Researcher: The target is an HxlR family transcriptional regulator from Bacilli: MLTLEELMHRALANSANCDNTKNPLKPVFRIFQGKWKNQVLFEIIALNNARFGQLSRAIPTITNTMLSSTLRELEKDGLITRTQFNEIPPHVEYSITKKGEGLLAVYYEMYKWSIKYNLE

The starting minibinder is: SKLSLEEIIEKAEKNPRVRKIARFLERELREIKKNGGSEEDEEILLEFFRFMARQFGQDEFWEELQ

Backbone model:
Amino acid sequence: MLTLEELMHRALANSANCDNTKNPLKPVFRIFQGKWKNQVLFEIIALNNARFGQLSRAIPTITNTMLSSTLRELEKDGLITRTQFNEIPPHVEYSITKKGEGLLAVYYEMYKWSIKYNLE
Amino acid sequence: SKLSLEEIIEKAEKNPRVRKIARFLERELREIKKNGGSEEDEEILLEFFRFMARQFGQDEFWEELQ
Repeated sequence: MLTLEELMHRALANSANCDNTKNPLKPVFRIFQGKWKNQVLFEIIALNNARFGQLSRAIPTITNTMLSSTLRELEKDGLITRTQFNEIPPHVEYSITKKGEGLLAVYYEMYKWSIKYNLE
Repeated sequence: SKLSLEEIIEKAEKNPRVRKIARFLERELREIKKNGGSEEDEEILLEFFRFMARQFGQDEFWEELQ
């Protein structure tokens, strides 16, 4: 447990380094924007080692163009890893990262908050 | 039959589609028990699992636990 002095020291250090335009939640909000990011992410969590075709079949309403761009965004965000296997025929698998798995805790806190305030 | 949350988690770890969620639930259950959590805390955690399993199309898995 942090003492009050330790908390104040952290706050002062953070303030001294803070850019007023920098919002540490902005990248988080970006993750939750977009029609397809959450759904694709959940399928990768469930499949563990997902191939493009598996994801396309699991989400029949997504186009291949949108799936490809969504996967690229998730990889850029560090939520998934793309691995190419040099076998015959070669294939690509998408896997959740530790960072991506960590979103489960965020979803859980959001879920509890939503239930508490009846946001349905 | 009524399964405990621990038993539900154990069964979920054997299902590849919900295994990562089950491991998350196990960690959260340990924190609830460590902090003297209530039966309500465990119920909310179970309801979250049901919600997540439904998102992954695992309604059959959930029904098998009933």

Modeller: Every structure and binding change here is computed, with none confirmed by measurement.

Researcher: The binder's Phe24 packs against target Leu104, Ala105 and Tyr108, Ile44 grazes Tyr111 and Lys112, and Phe56 meets Phe42 and Ala46. With F24Y/I44V/F56P, is predicted binding tightened or loosened?

Modeller: Greatly loosened, with no reliable pose. Proline may disrupt the third helix, and tyrosine's hydroxyl may suit that nonpolar patch poorly.

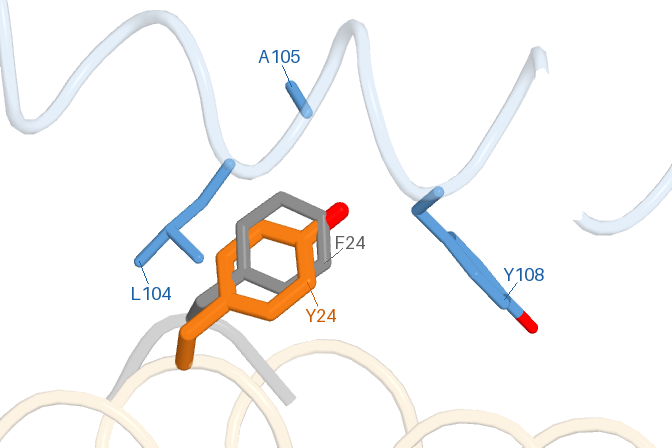
F24Y beside target Leu104, Ala105 and Tyr108, with the old side chain gray, the new orange and target residues blue. Dashes in these pictures mark polar contacts in a single prediction; the description keeps to bonds found in a majority of the models.

Researcher: Binder Asp41, Ile44 and Glu47 only brush target Tyr108, Tyr111 or Lys112. Does D41E/I44V/E47P bind less or more avidly?

Modeller: Less avidly, by prediction. Val44 packs against target Tyr111 and Lys112, but proline at 47 may strain the helix.

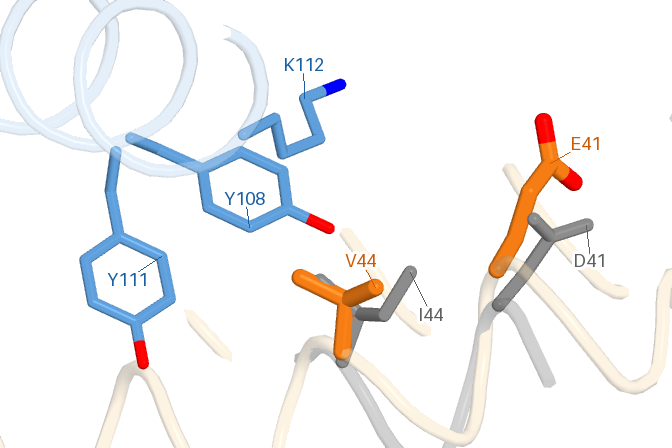
I44V and D41E near target Tyr108, Tyr111 and Lys112.

Researcher: Like Phe24 and Phe56, binder Phe48 touches target aromatics, here Tyr107, Tyr108 and Tyr111. Does binding get worse or better with F24W/F48I/F56L?

Modeller: Much worse, the model suggests, with no dependable placement. Reshaping all three side chains may spoil the hydrophobic fit.

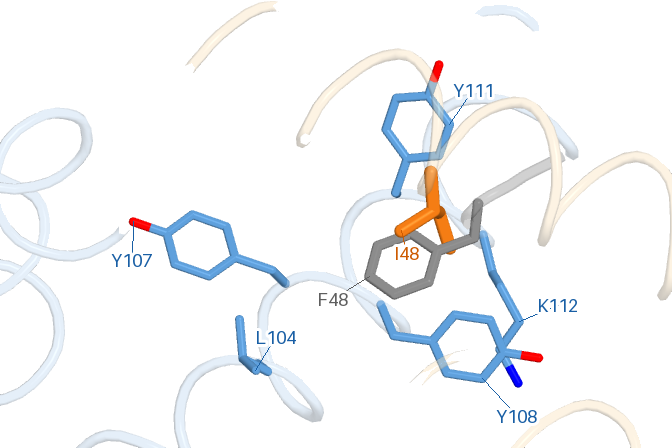
F48I among target Tyr107, Tyr108 and Tyr111.

Researcher: Binder Lys20 lies against target Ile45, Ile96 and Glu101 and hydrogen-bonds to Asn48. Glu42 and Asp59 make no lasting contact. Should K20R/E42V/D59G count as gaining binding?

Modeller: No, it is predicted to lose heavily. Arg20 keeps those contacts and adds a salt bridge to target Glu101, so contacts don't explain it. Valine and glycine might destabilize the binder's helices.

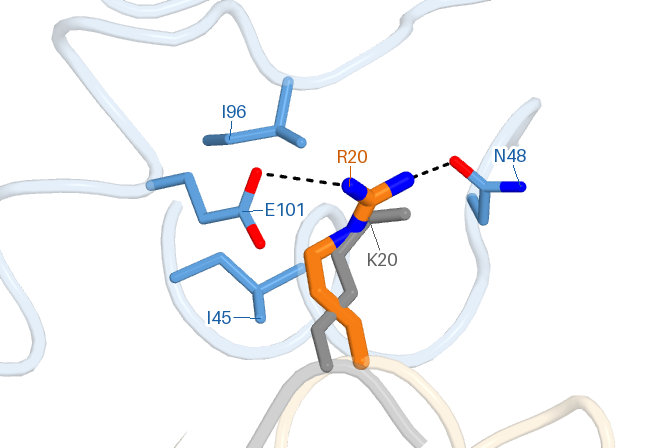
K20R with target Ile45, Asn48, Ile96 and Glu101.

Researcher: Binder Glu28 rests on target Tyr108, Glu47 skims Tyr111, and Phe56 covers Phe42 and Ala46. Is binding better after E28L/E47K/F56L, or not?

Modeller: Not better; predicted binding is about unchanged. Leu28 keeps target Tyr108, Lys47 settles against Tyr111, and Leu56 adds Glu43, while Lys20 loses Ile96. Position 56 apparently needn't be aromatic. The starting sequence remains the working design.

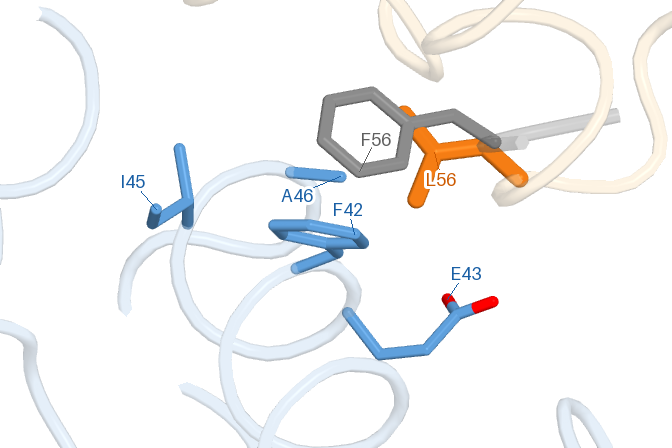
F56L beside target Phe42, Glu43 and Ala46.

Researcher: Binder Asp41 brushes target Tyr108, Leu45 packs against it, and Phe48 meets the tyrosine cluster. Does D41N/L45I/F48L tighten or loosen binding?

Modeller: It looks far looser, and no convincing complex emerges. Leucine may not replace a ring's broad contact with the tyrosines.

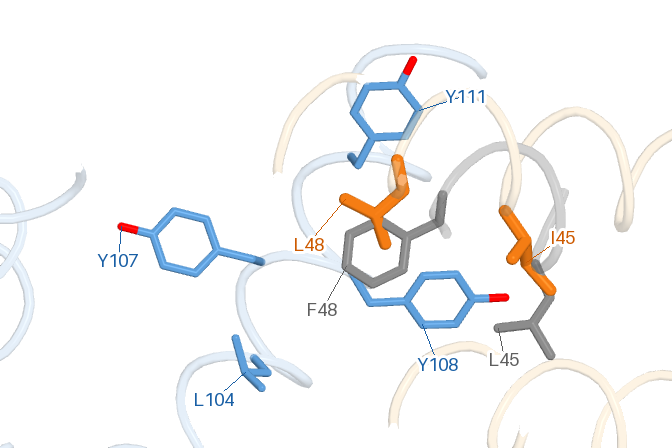
F48L and L45I near target Tyr107, Tyr108 and Tyr111.

Researcher: Binder Phe24 and Glu28 share target Tyr108, and Glu47 grazes Tyr111. Is F24Q/E28Q/E47Y less or more avid?

Modeller: Far less avid in the prediction, with its pose uncertain. Polar glutamine probably suits the patch around target Leu104 and Ala105 poorly.

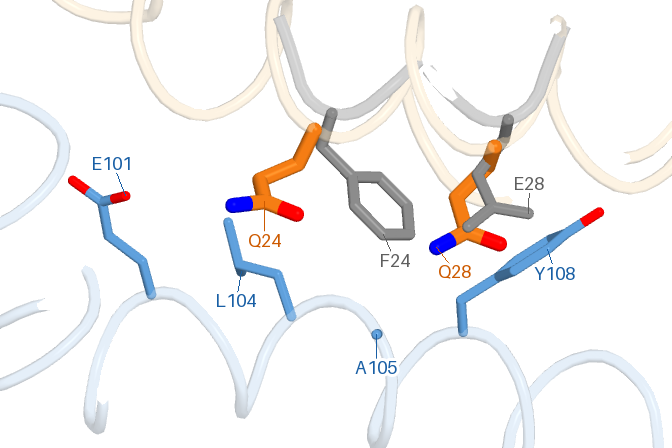
F24Q and E28Q beside target Leu104, Ala105 and Tyr108.

Researcher: Binder Leu45 touches target Tyr108, Phe51 touches Tyr111, and Phe56 touches Phe42 and Ala46. Is L45F/F51G/F56Y worse or better?

Modeller: Much worse is the expectation, without a trustworthy pose. Glycine removes a ring and favors helix fraying, while the larger replacements may crowd their neighbors.

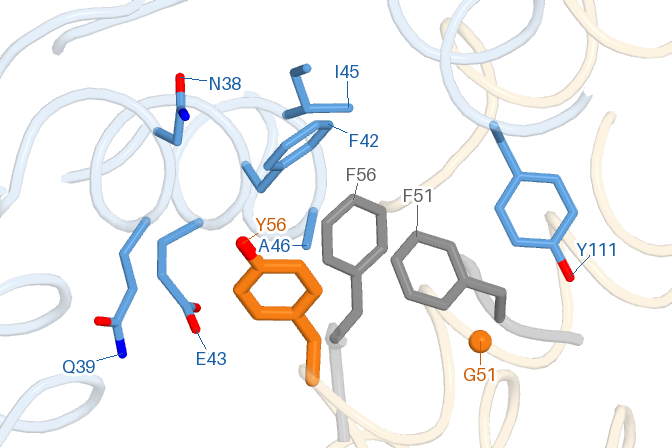
F56Y and F51G with target Phe42, Ala46 and Tyr111.

Researcher: Binder Glu31 has no stable target contact, Ile44 skims target Tyr111 and Lys112, and Phe56 meets Phe42 and Ala46. Does E31K/I44E/F56M gain binding?

Modeller: Yes, it gains predicted binding and becomes the working design. Glu44 packs against target Lys112, and Met56 adds Ile45, while Lys31 makes no steady contact. Complementary charge and methionine's flexibility may help, but their contributions aren't separated.

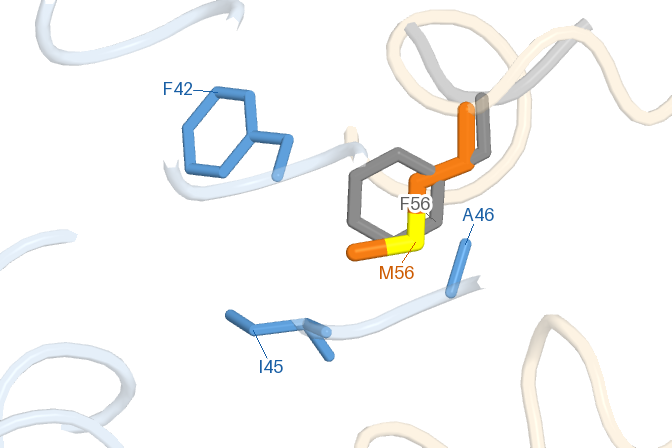
F56M against target Phe42, Ile45 and Ala46.

Researcher: Binder Glu47 brushes target Tyr111, Phe51 packs on it, and Phe48 also reaches Tyr107 and Tyr108. Is binding better after E47L/F48W/F51W?

Modeller: No, it is predicted to be far worse. Trp48 loses target Tyr107, and Met56 loses Phe42. The larger rings may push the helix out of position.

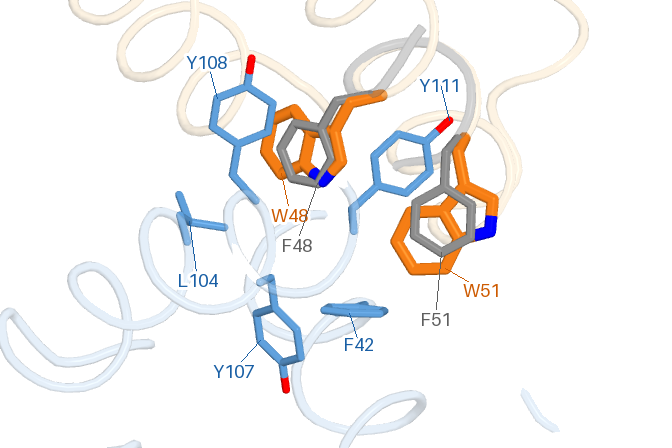
F48W and F51W near target Phe42, Tyr107, Tyr108 and Tyr111.

Researcher: Binder Lys20 now contacts target Ile45 and Ile96, Glu44 meets Lys112, and Glu43 has no regular partner. With K20R/E43Q/E44I, is predicted binding tightened or loosened?

Modeller: Seemingly neither, so the working design stays. Arg20 adds a hydrogen bond to target Asn48 and a salt bridge to Glu101, and Ile44 keeps Lys112. Arginine appears tolerable, and glutamate at 44 may be dispensable.

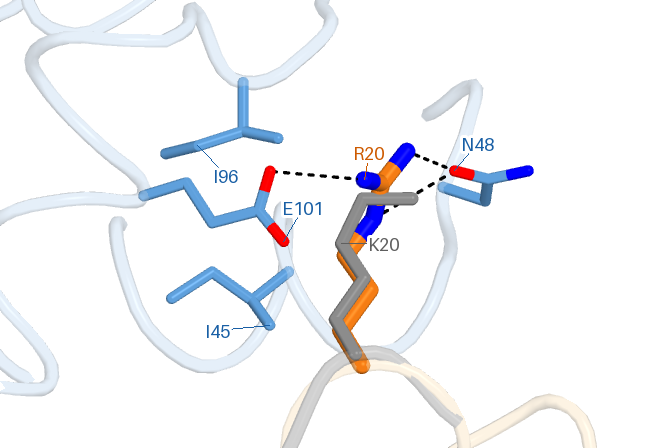
K20R among target Ile45, Asn48, Ile96 and Glu101.

Researcher: Binder Lys20 touches those target isoleucines, Phe24 spans Leu104, Ala105 and Tyr108, and Glu28 meets Tyr108. Does K20Y/F24I/E28M bind less or more avidly?

Modeller: Much less avidly, as modelled. Tyr20 hydrogen-bonds to target Glu101 and Met28 adds Ala105, but Ile24 loses Ala105 and Tyr108. Contacts shift elsewhere too, suggesting that the binder sits differently without the ring at 24.

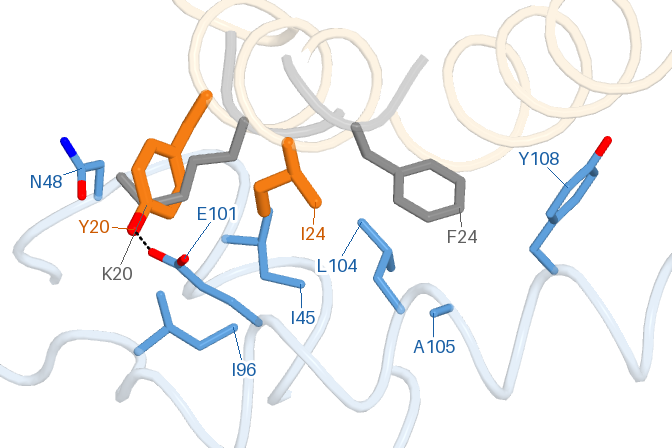
K20Y and F24I near target Ile45, Glu101, Leu104 and Tyr108.

Researcher: Binder Pro16 grazes target Ala46, Lys20 meets Ile45 and Ile96, and Phe51 meets Tyr111. Does P16A/K20I/F51N make binding worse or better?

Modeller: Worse, according to the prediction. Ile20 trades target Ile96 for Glu101, Asn51 keeps Tyr111, and Gln55 loses Phe42. Isoleucine cannot complement glutamate's charge, and asparagine offers less nonpolar surface, so either may contribute.

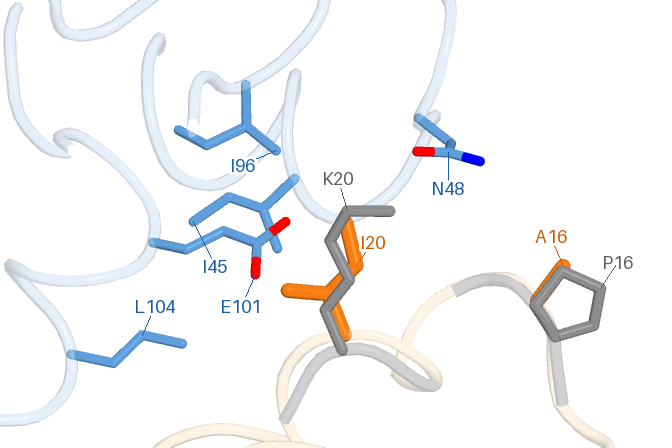
K20I and P16A near target Ile45, Ile96 and Glu101.

Researcher: Binder Ile21 packs against target Leu104, Lys20 against Ile45 and Ile96, and Met56 against Phe42, Ile45 and Ala46. Is K20Y/I21F/M56F a gain-of-binding mutant?

Modeller: No, a large loss is predicted, with no settled pose. Phe56 was accommodated originally, so crowding at 20 and 21 seems likelier.

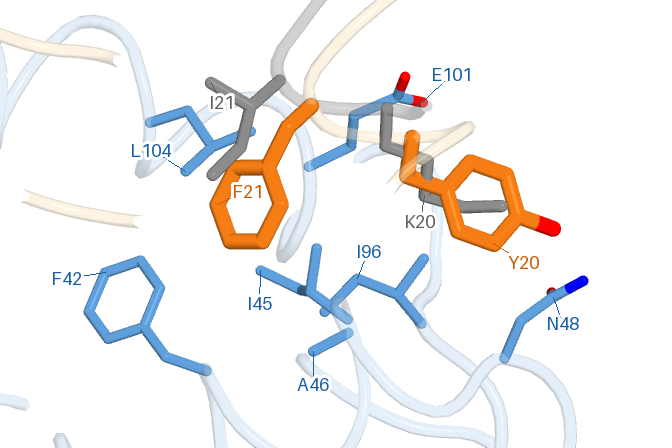
K20Y and I21F near target Ile45, Ile96 and Leu104.

Researcher: Binder Ile21 contacts target Leu104, Asp41 skims Tyr108, and Phe51 rests on Tyr111. Is binding better after I21K/D41S/F51V, or not?

Modeller: Not. Computed binding is much worse, and the placement is unreliable. Lysine may bring charge into nonpolar surroundings, while valine offers less surface than phenylalanine.

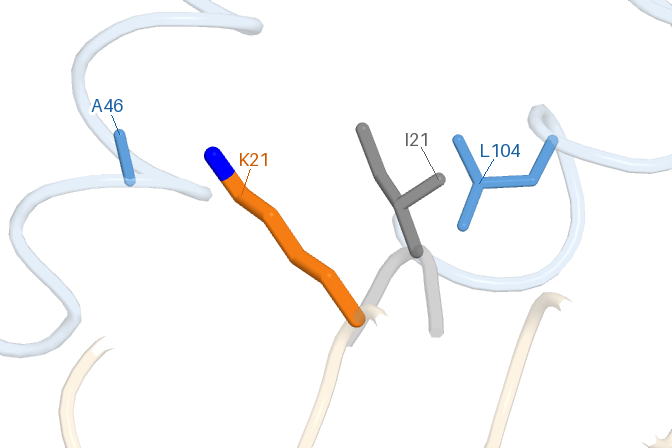
I21K near target Ala46 and Leu104, with the mutant laid onto the working design's pose.

Researcher: Binder Phe24 and Phe48 both pack on target Tyr108 and its neighbors, and Glu44 meets Lys112. Does F24M/E44Y/F48S tighten or loosen binding?

Modeller: It loosens predicted binding sharply. Met24 keeps its partners and Tyr44 adds target Ile115 and Lys116, but Ser48 loses Tyr107 and Tyr111. That lost packing probably matters, and binder Glu28 also approaches the like-charged target Glu109.

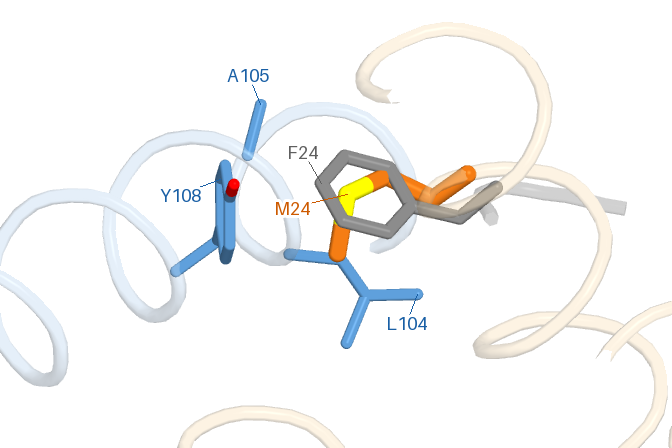
F24M against target Leu104, Ala105 and Tyr108.

Researcher: Binder Ile21 packs against target Leu104, while Asn35 and Gln58 lack persistent contacts. Is I21L/N35A/Q58A less or more avid?

Modeller: More avid, by prediction, so it becomes the working design. Leu21 only brushes target Leu104, and Met56 loses Phe42, so contacts don't explain the gain. Leucine and alanine favor helices and may steady the binder.

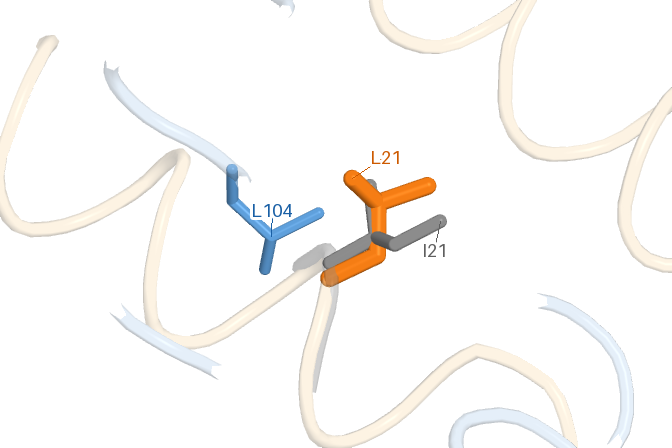
I21L beside target Leu104.

Researcher: Which design is best overall?

Modeller: The one carrying I21L/E31K/N35A/I44E/F56M/Q58A, with a confidently modelled interface and predicted binding far better than the start: SKLSLEEIIEKAEKNPRVRKLARFLERELRKIKKAGGSEEDEEELLEFFRFMARQMGADEFWEELQ

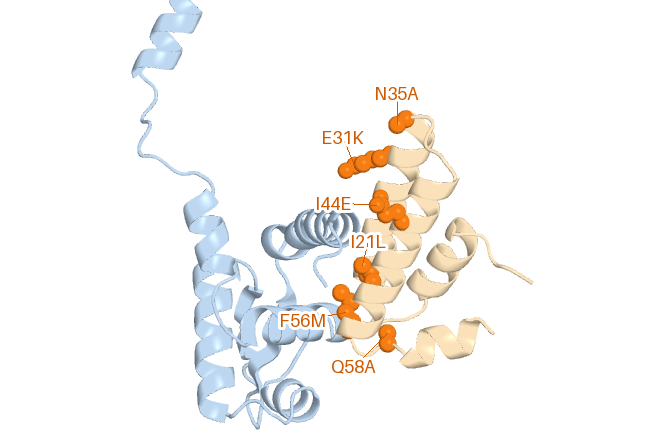
The whole final complex, with the target pale blue, the binder pale orange and the changed side chains as orange spheres.

Researcher: What does this target want from a binder?

Modeller: The predictions favor a hydrophobic face, with Phe24 on target Leu104, Ala105 and Tyr108, Phe48 against Tyr107, Tyr108 and Tyr111, and Phe51 on Tyr111. Every mutant replacing one of those phenylalanines fares worse, though always alongside other mutations. Binder Glu28 and Leu45 also cover target Tyr108, Met52 and Gln55 cover Phe42, and a nonpolar residue at 56 meets Ala46.

At the edges, they favor long, positive side chains: binder Arg17 pairs with target Glu43, and lysine or arginine at 20 lies across Ile45 and Ile96 toward Asn48 and Glu101. Position 44, beside target Lys112, accepts glutamate or isoleucine, and 21 seems to suit an aliphatic residue. They argue against proline or glycine within helices, rings at 20 or 21, and polar or oversized replacements on the hydrophobic face.